Scientist: The target is fatty acid binding protein 3: MLTGTAMAGIAVMPGGGEKGERGLGVRRIQSSLSAAGDPRPFGLQALKSKETQRDGSRFPHPSPAQPSPAQPVRLARDHPAGIMVEAFAGTWKMVDSKNFDDYMKAIGVGFATRQVANMTKPTTIIEVSGDTVTIKTHSTFKNTEISFKLGVEFDETTADDRKVKSTVTLDGGKLVHVQKWDGQETTLVRELQGSKLILTLTLGNVVSTRTYEREAA

The starting minibinder is: QNEENPTEEELDEWVDSIIAFLEKQKDDPEILKKLGEYMLGNKVFQKHKDFFMKKFKEKGVPEEKRALFEQ

The two are predicted to dock like this:
Amino acid sequence: MLTGTAMAGIAVMPGGGEKGERGLGVRRIQSSLSAAGDPRPFGLQALKSKETQRDGSRFPHPSPAQPSPAQPVRLARDHPAGIMVEAFAGTWKMVDSKNFDDYMKAIGVGFATRQVANMTKPTTIIEVSGDTVTIKTHSTFKNTEISFKLGVEFDETTADDRKVKSTVTLDGGKLVHVQKWDGQETTLVRELQGSKLILTLTLGNVVSTRTYEREAA
Amino acid sequence: QNEENPTEEELDEWVDSIIAFLEKQKDDPEILKKLGEYMLGNKVFQKHKDFFMKKFKEKGVPEEKRALFEQ
Repeated sequence: MLTGTAMAGIAVMPGGGEKGERGLGVRRIQSSLSAAGDPRPFGLQALKSKETQRDGSRFPHPSPAQPSPAQPVRLARDHPAGIMVEAFAGTWKMVDSKNFDDYMKAIGVGFATRQVANMTKPTTIIEVSGDTVTIKTHSTFKNTEISFKLGVEFDETTADDRKVKSTVTLDGGKLVHVQKWDGQETTLVRELQGSKLILTLTLGNVVSTRTYEREAA
Repeated sequence: QNEENPTEEELDEWVDSIIAFLEKQKDDPEILKKLGEYMLGNKVFQKHKDFFMKKFKEKGVPEEKRALFEQ
């Protein structure tokens, strides 16, 4: 009787509705960055100078919503030892799940839907194209897909039918997805450990850990 | 724990979810095997096994598929 509760929502929590930034990009031009206060140590002569530069609209107001994170800010974040968001790309199949039933209870998922979700091992496909990350979750009951830019908030309807505001960032090598709805907040953190992707779901004191392995290519 | 005794309505919802799952899988043997393993290892299912098996039969689940839950 409950709409779709028994049919949807299954495995989606971990992958359902994921995901969105960082972008800074720093080294360039110049702009310069040289606010470093010490303009010369390294020949900053030319650049320097003038200001500001450049470009079109004379009005560079780097408001929060920075317009062009289009570039590979990944270049600025791509330190030799750092994790780029592209490292998450791939097809990932769930191989373990701990405490997921309690997490689903905490976010309000009903009994029958939780049983179906507990018996399903979803596949998560992560794709990165330019500055857009797409996360798809495929399961026998429902497929979901989100596309986002890191650091840019977006609207998401989760597989369990919550309408949330989501933001995804790359923080310390981890892909951090925060969902907010009705005064509540849950965090879905993805981390690469060897050949595994570890998804940690947190709401308050309730923590679930779901482990995926990359499917052989 | 709190949901070791679901109501009959909750059990009926679970039955219907399992039947819908079986209808969508088109007899994929690996998925059916995993469903069987999950249900046979589930304490709530085992506690109410007679209820489930009766409901599956009443709702027309073929004997071959009901066998997934026999052990």

Colleague: Every structure and binding outcome here is a prediction, and nothing is measured.

Scientist: The first trial is S17L. Binder S17, in helix 1, only grazes target A112 and V116. Would this variant bind less well than the start?

Colleague: No, it is predicted to bind far better, and becomes the incumbent, the design that further mutations build on. Leucine packs against both residues, probably suiting this nonpolar patch better than a small, polar serine.

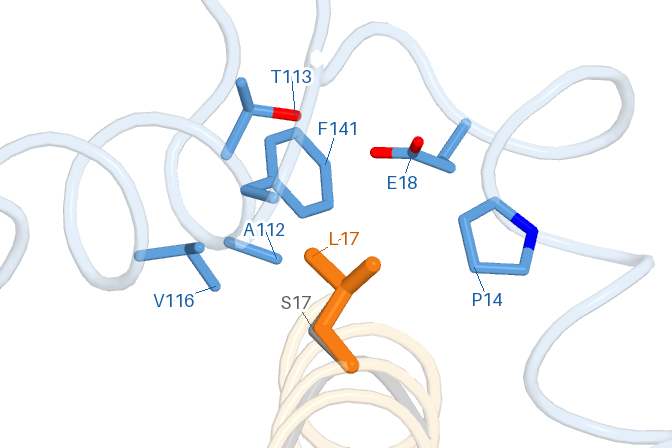
S17L near target A112 and V116, with the old side chain gray, the new one orange and target residues blue. These views use one predicted model apiece and draw its polar contacts as dashes; the description keeps to bonds found in a majority of the models.

Scientist: E13D shortens a helix 1 glutamate resting on target A112. Is that a stronger binder or a weaker one?

Colleague: A weaker one, as modelled. Aspartate hardly reaches A112, so lost packing may contribute in this design.

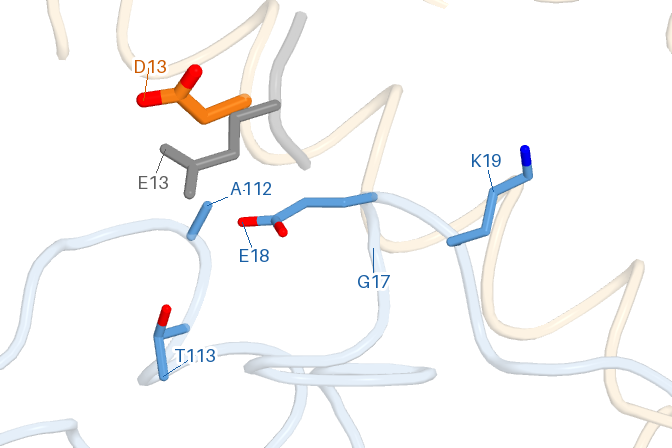
E13D near target A112 and T113.

Scientist: Binder E10 lies against target F111, while E64, in helix 4, has no lasting contact. Do E10A and E64A together improve or worsen binding?

Colleague: They worsen predicted binding. Alanine still meets F111, but binder Y38 leaves target N118. Neither mutation can be blamed individually.

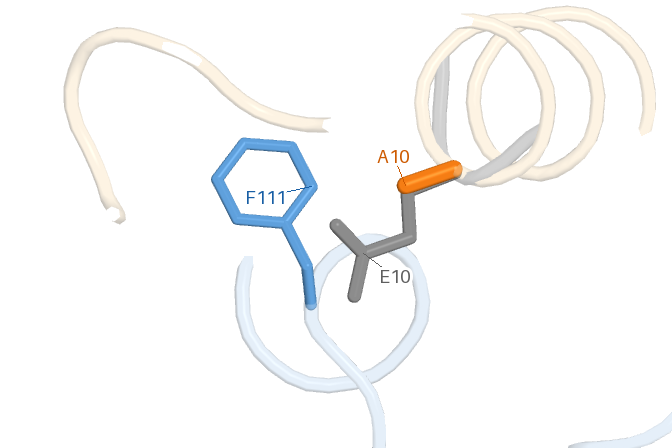
E10A beside target F111.

Scientist: Next come E3D and Q25H. In the incumbent, loop residue E3 has no stable partner, and Q25, in helix 1, touches target T140. Would the variant bind less well?

Colleague: No, it is expected to bind better, and becomes the incumbent. D3 forms salt bridges with target K105 and R114 and touches F111, despite the nearby negative D101. H25 packs against T140 and hydrogen-bonds to its backbone. Either could explain the gain, and other contacts rearrange too.

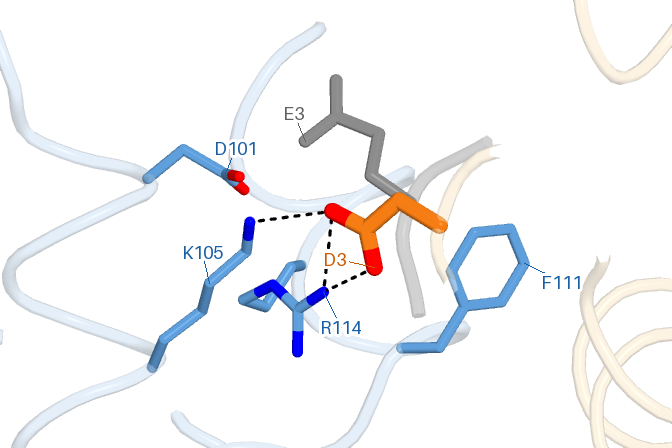
E3D among target D101, K105, F111 and R114.

Scientist: E13D returns on this incumbent, where E13 still rests on target A112. Stronger or weaker?

Colleague: Neither; computed binding is equivalent. The A112 contact fades again, so its value seems to depend on the surrounding design.

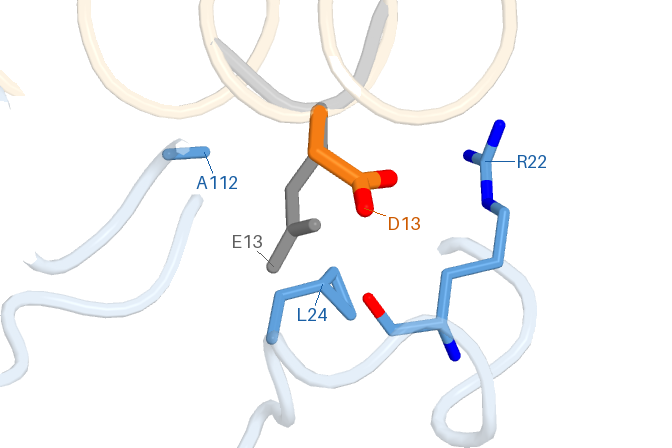
E13D near target R22, L24 and A112.

Scientist: Does A20E, at a helix 1 position without consistent target contact, improve or worsen binding?

Colleague: Neither; the prediction is neutral. Glutamate finds no regular partner either, which probably explains it.

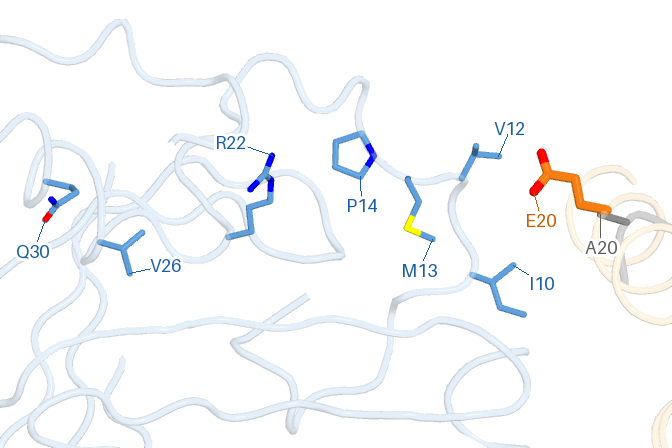
A20E near target M13, P14 and R22.

Scientist: Binder W14 lies against target F111, A112 and Q115, and H25 bonds to T140. Would W14L with H25L bind less well?

Colleague: Yes, less well in the prediction. L14 keeps those partners, while L25 only brushes T140, and its side chain cannot hydrogen-bond. The lost bond, the smaller surface at 14, or both may be responsible.

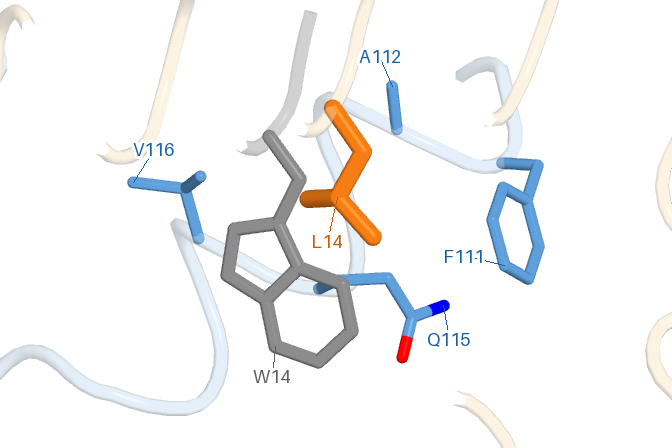
W14L beside target F111, A112 and Q115.

Scientist: E10Q removes a helix 1 charge lying against target F111. Is the variant stronger or weaker?

Colleague: Neither; it is modelled as equivalent. Glutamine keeps the F111 contact, suggesting that the charge is dispensable.

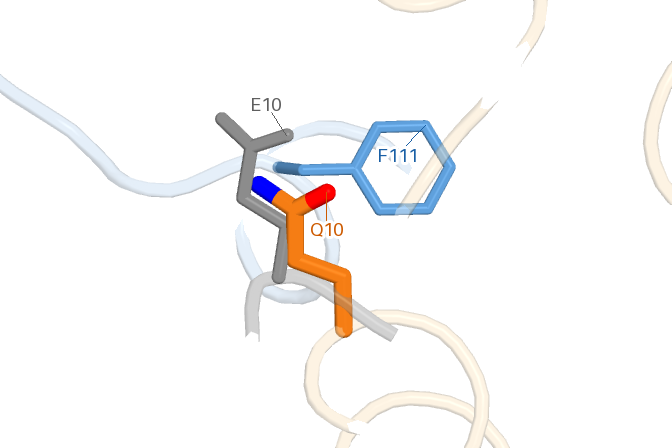
E10Q beside target F111.

Scientist: Binder D3 pairs with target K105 and R114. Binder Y38, in helix 2, touches target M119 and hydrogen-bonds to the Q115 backbone. Do D3F and Y38N help or hurt?

Colleague: Together they look neutral in the prediction. F3 merely grazes K105, and N38 keeps only M119. The contacts don't explain why losing the salt bridges and hydrogen bond is tolerated.

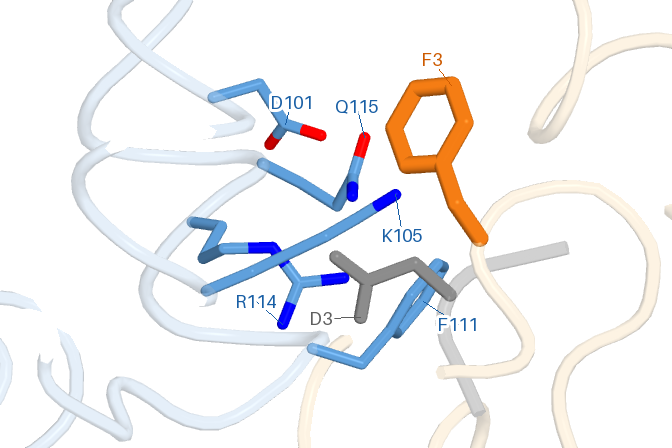
D3F near target K105, F111 and R114.

Scientist: Now L17E with F21L, both in helix 1. L17 covers target A112 and V116, and F21 meets target M119 and T140. Would this bind less well?

Colleague: Yes, predicted binding is far worse. E17 only skims the patch, L21 moves to target F141, and binder H25 loses its hydrogen bond. A charge facing a nonpolar surface is a plausible cause, though the trial doesn't isolate it.

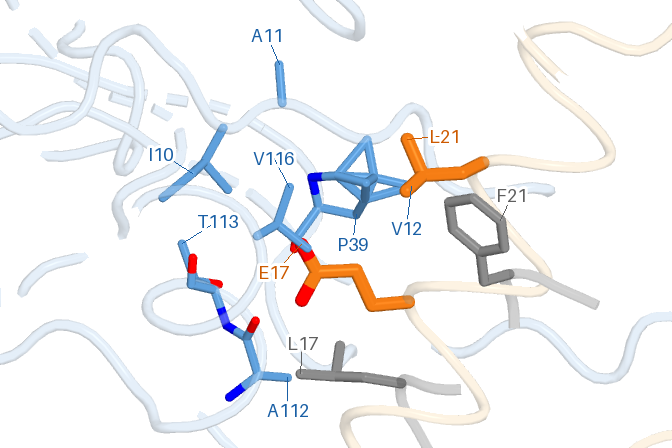
L17E and F21L, with target A112, T113 and V116.

Scientist: Binder K24, in helix 1, lies along target P14 and G15 and hydrogen-bonds to the F141 backbone. Is K24E stronger or weaker?

Colleague: Weaker, as computed. Glutamate holds none of those contacts, probably because it is shorter and cannot donate a hydrogen bond as lysine does.

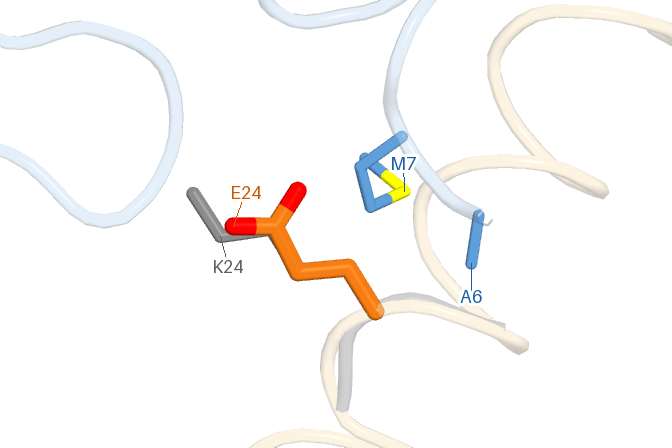
K24E with target A6 and M7.

Scientist: Its neighbor E23 has no persistent target contact. Does E23T improve or worsen binding?

Colleague: Neither, by prediction. Threonine also stays unengaged, so there is presumably little to gain or lose.

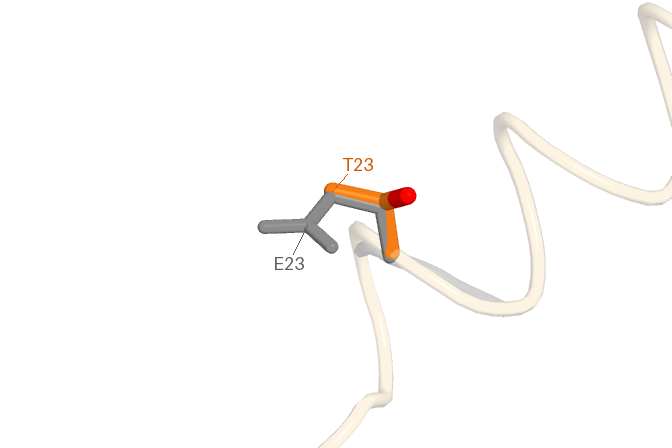
E23T, with no target residue close enough to draw.

Scientist: K24H replaces the lysine spanning target P14, G15 and F141. Would it bind less well?

Colleague: Yes, that is the expectation. Histidine touches F141 but loses the backbone bond, P14 and G15. Both replacements suggest that lysine's reach and terminal amine matter.

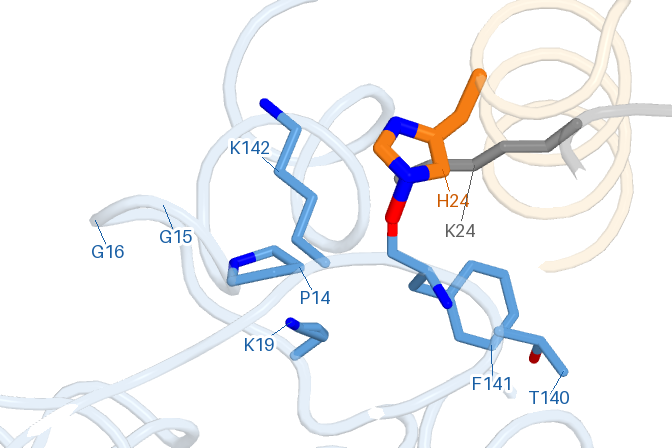
K24H near target P14, G15 and F141.

Scientist: L17W enlarges the side chain against target A112 and V116. A stronger binder or a weaker one?

Colleague: A far weaker one, as modelled. Tryptophan touches both and adds target A11, but the binder adopts a different pose. The ring is probably too bulky for the earlier fit.

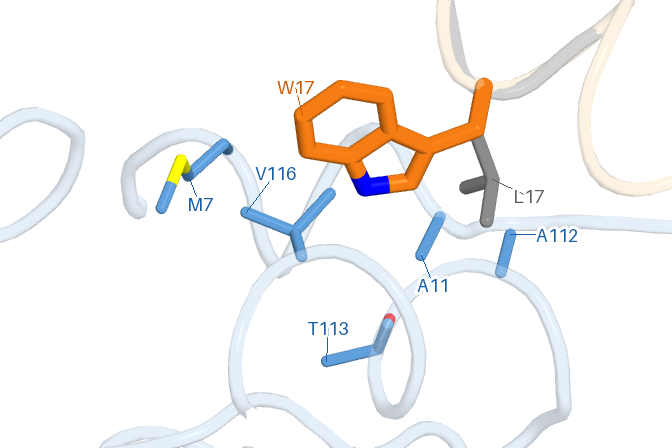
L17W near target A11, A112 and V116.

Scientist: Binder loop residue P6 rests on target F111, and Y38 engages target Q115 and M119. Do P6F and Y38I improve or worsen binding?

Colleague: They greatly worsen predicted binding. No reliable placement of the binder emerges, so contacts cannot explain the loss or divide the blame.

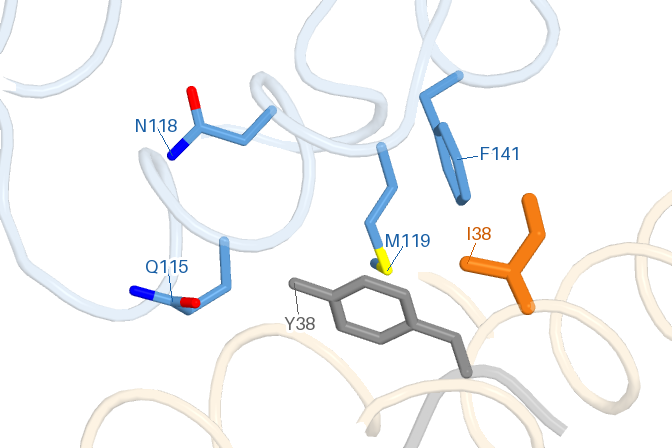
Y38I with target Q115, N118, M119 and F141.

Scientist: Would Y38L alone, replacing that tyrosine against target Q115 and M119, bind less well?

Colleague: Yes, far less well in the prediction. Leucine touches target M119, T140 and F141, but the Q115 bond disappears, as does binder H25's bond to T140. Asparagine also lacks the Q115 bond yet is tolerated alongside D3F, so leucine may do additional harm by disturbing the contacts around T140.

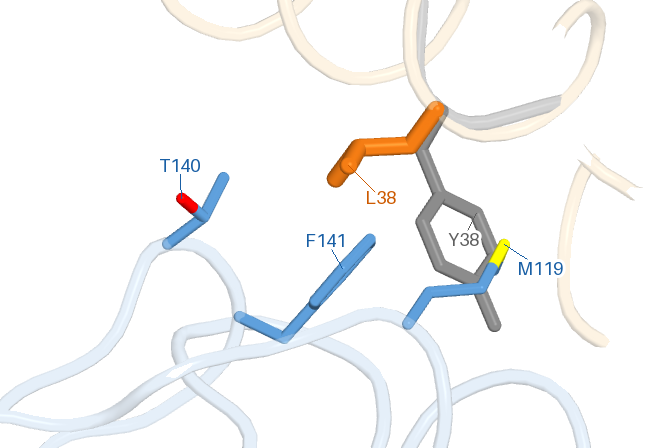
Y38L near target M119, T140 and F141.

Scientist: Binder V44, in helix 3, just brushes target F111. Is V44I stronger or weaker?

Colleague: Neither; computed binding is about the same. Isoleucine does pack against F111, but may add little where several binder residues already gather.

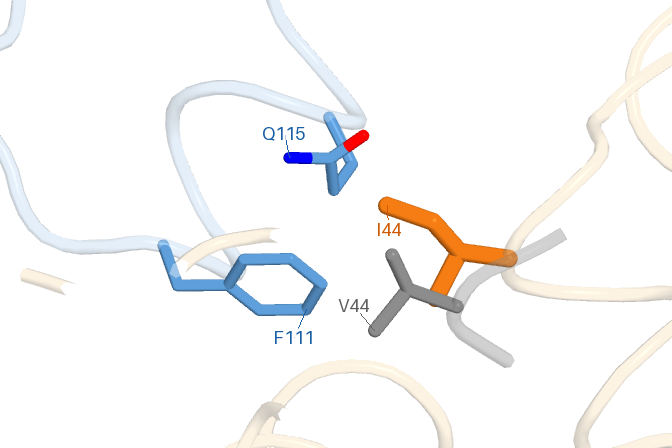
V44I near target F111 and Q115.

Scientist: Which design is best overall?

Colleague: The incumbent carrying E3D, S17L and Q25H, predicted to bind far better than the start, with a confidently modelled interface: QNDENPTEEELDEWVDLIIAFLEKHKDDPEILKKLGEYMLGNKVFQKHKDFFMKKFKEKGVPEEKRALFEQ

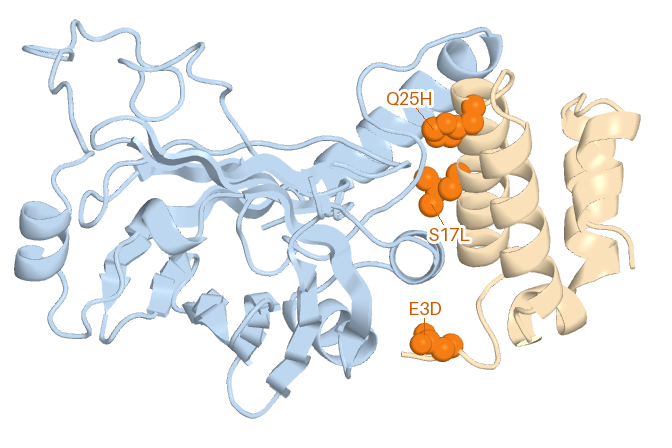
The final complex, with the target pale blue, the binder pale orange and the side chains changed by E3D, S17L and Q25H as orange spheres.

Scientist: What does this target want from a binder?

Colleague: Most clearly, the predictions favor a medium-sized nonpolar side chain, leucine, at binder position 17, against target A112 and V116. Nearby, binder P6, E10 and W14 surround target F111, with glutamine serving equally at 10, while binder F21, L35 and Y38 cover target M119.

They also favor side chains that hydrogen-bond to the target's backbone: lysine at 24 to F141, tyrosine at 38 to Q115, and histidine at 25 to T140. The histidine's benefit appears only together with aspartate at 3, whose salt bridges are not shown to be essential.

The predictions argue against tryptophan at 17, glutamate or histidine at 24, and leucine at 38. Paired mutations cast less certain doubt on a charge at 17 and on trading the rings at 14, 21 and 25 for leucine.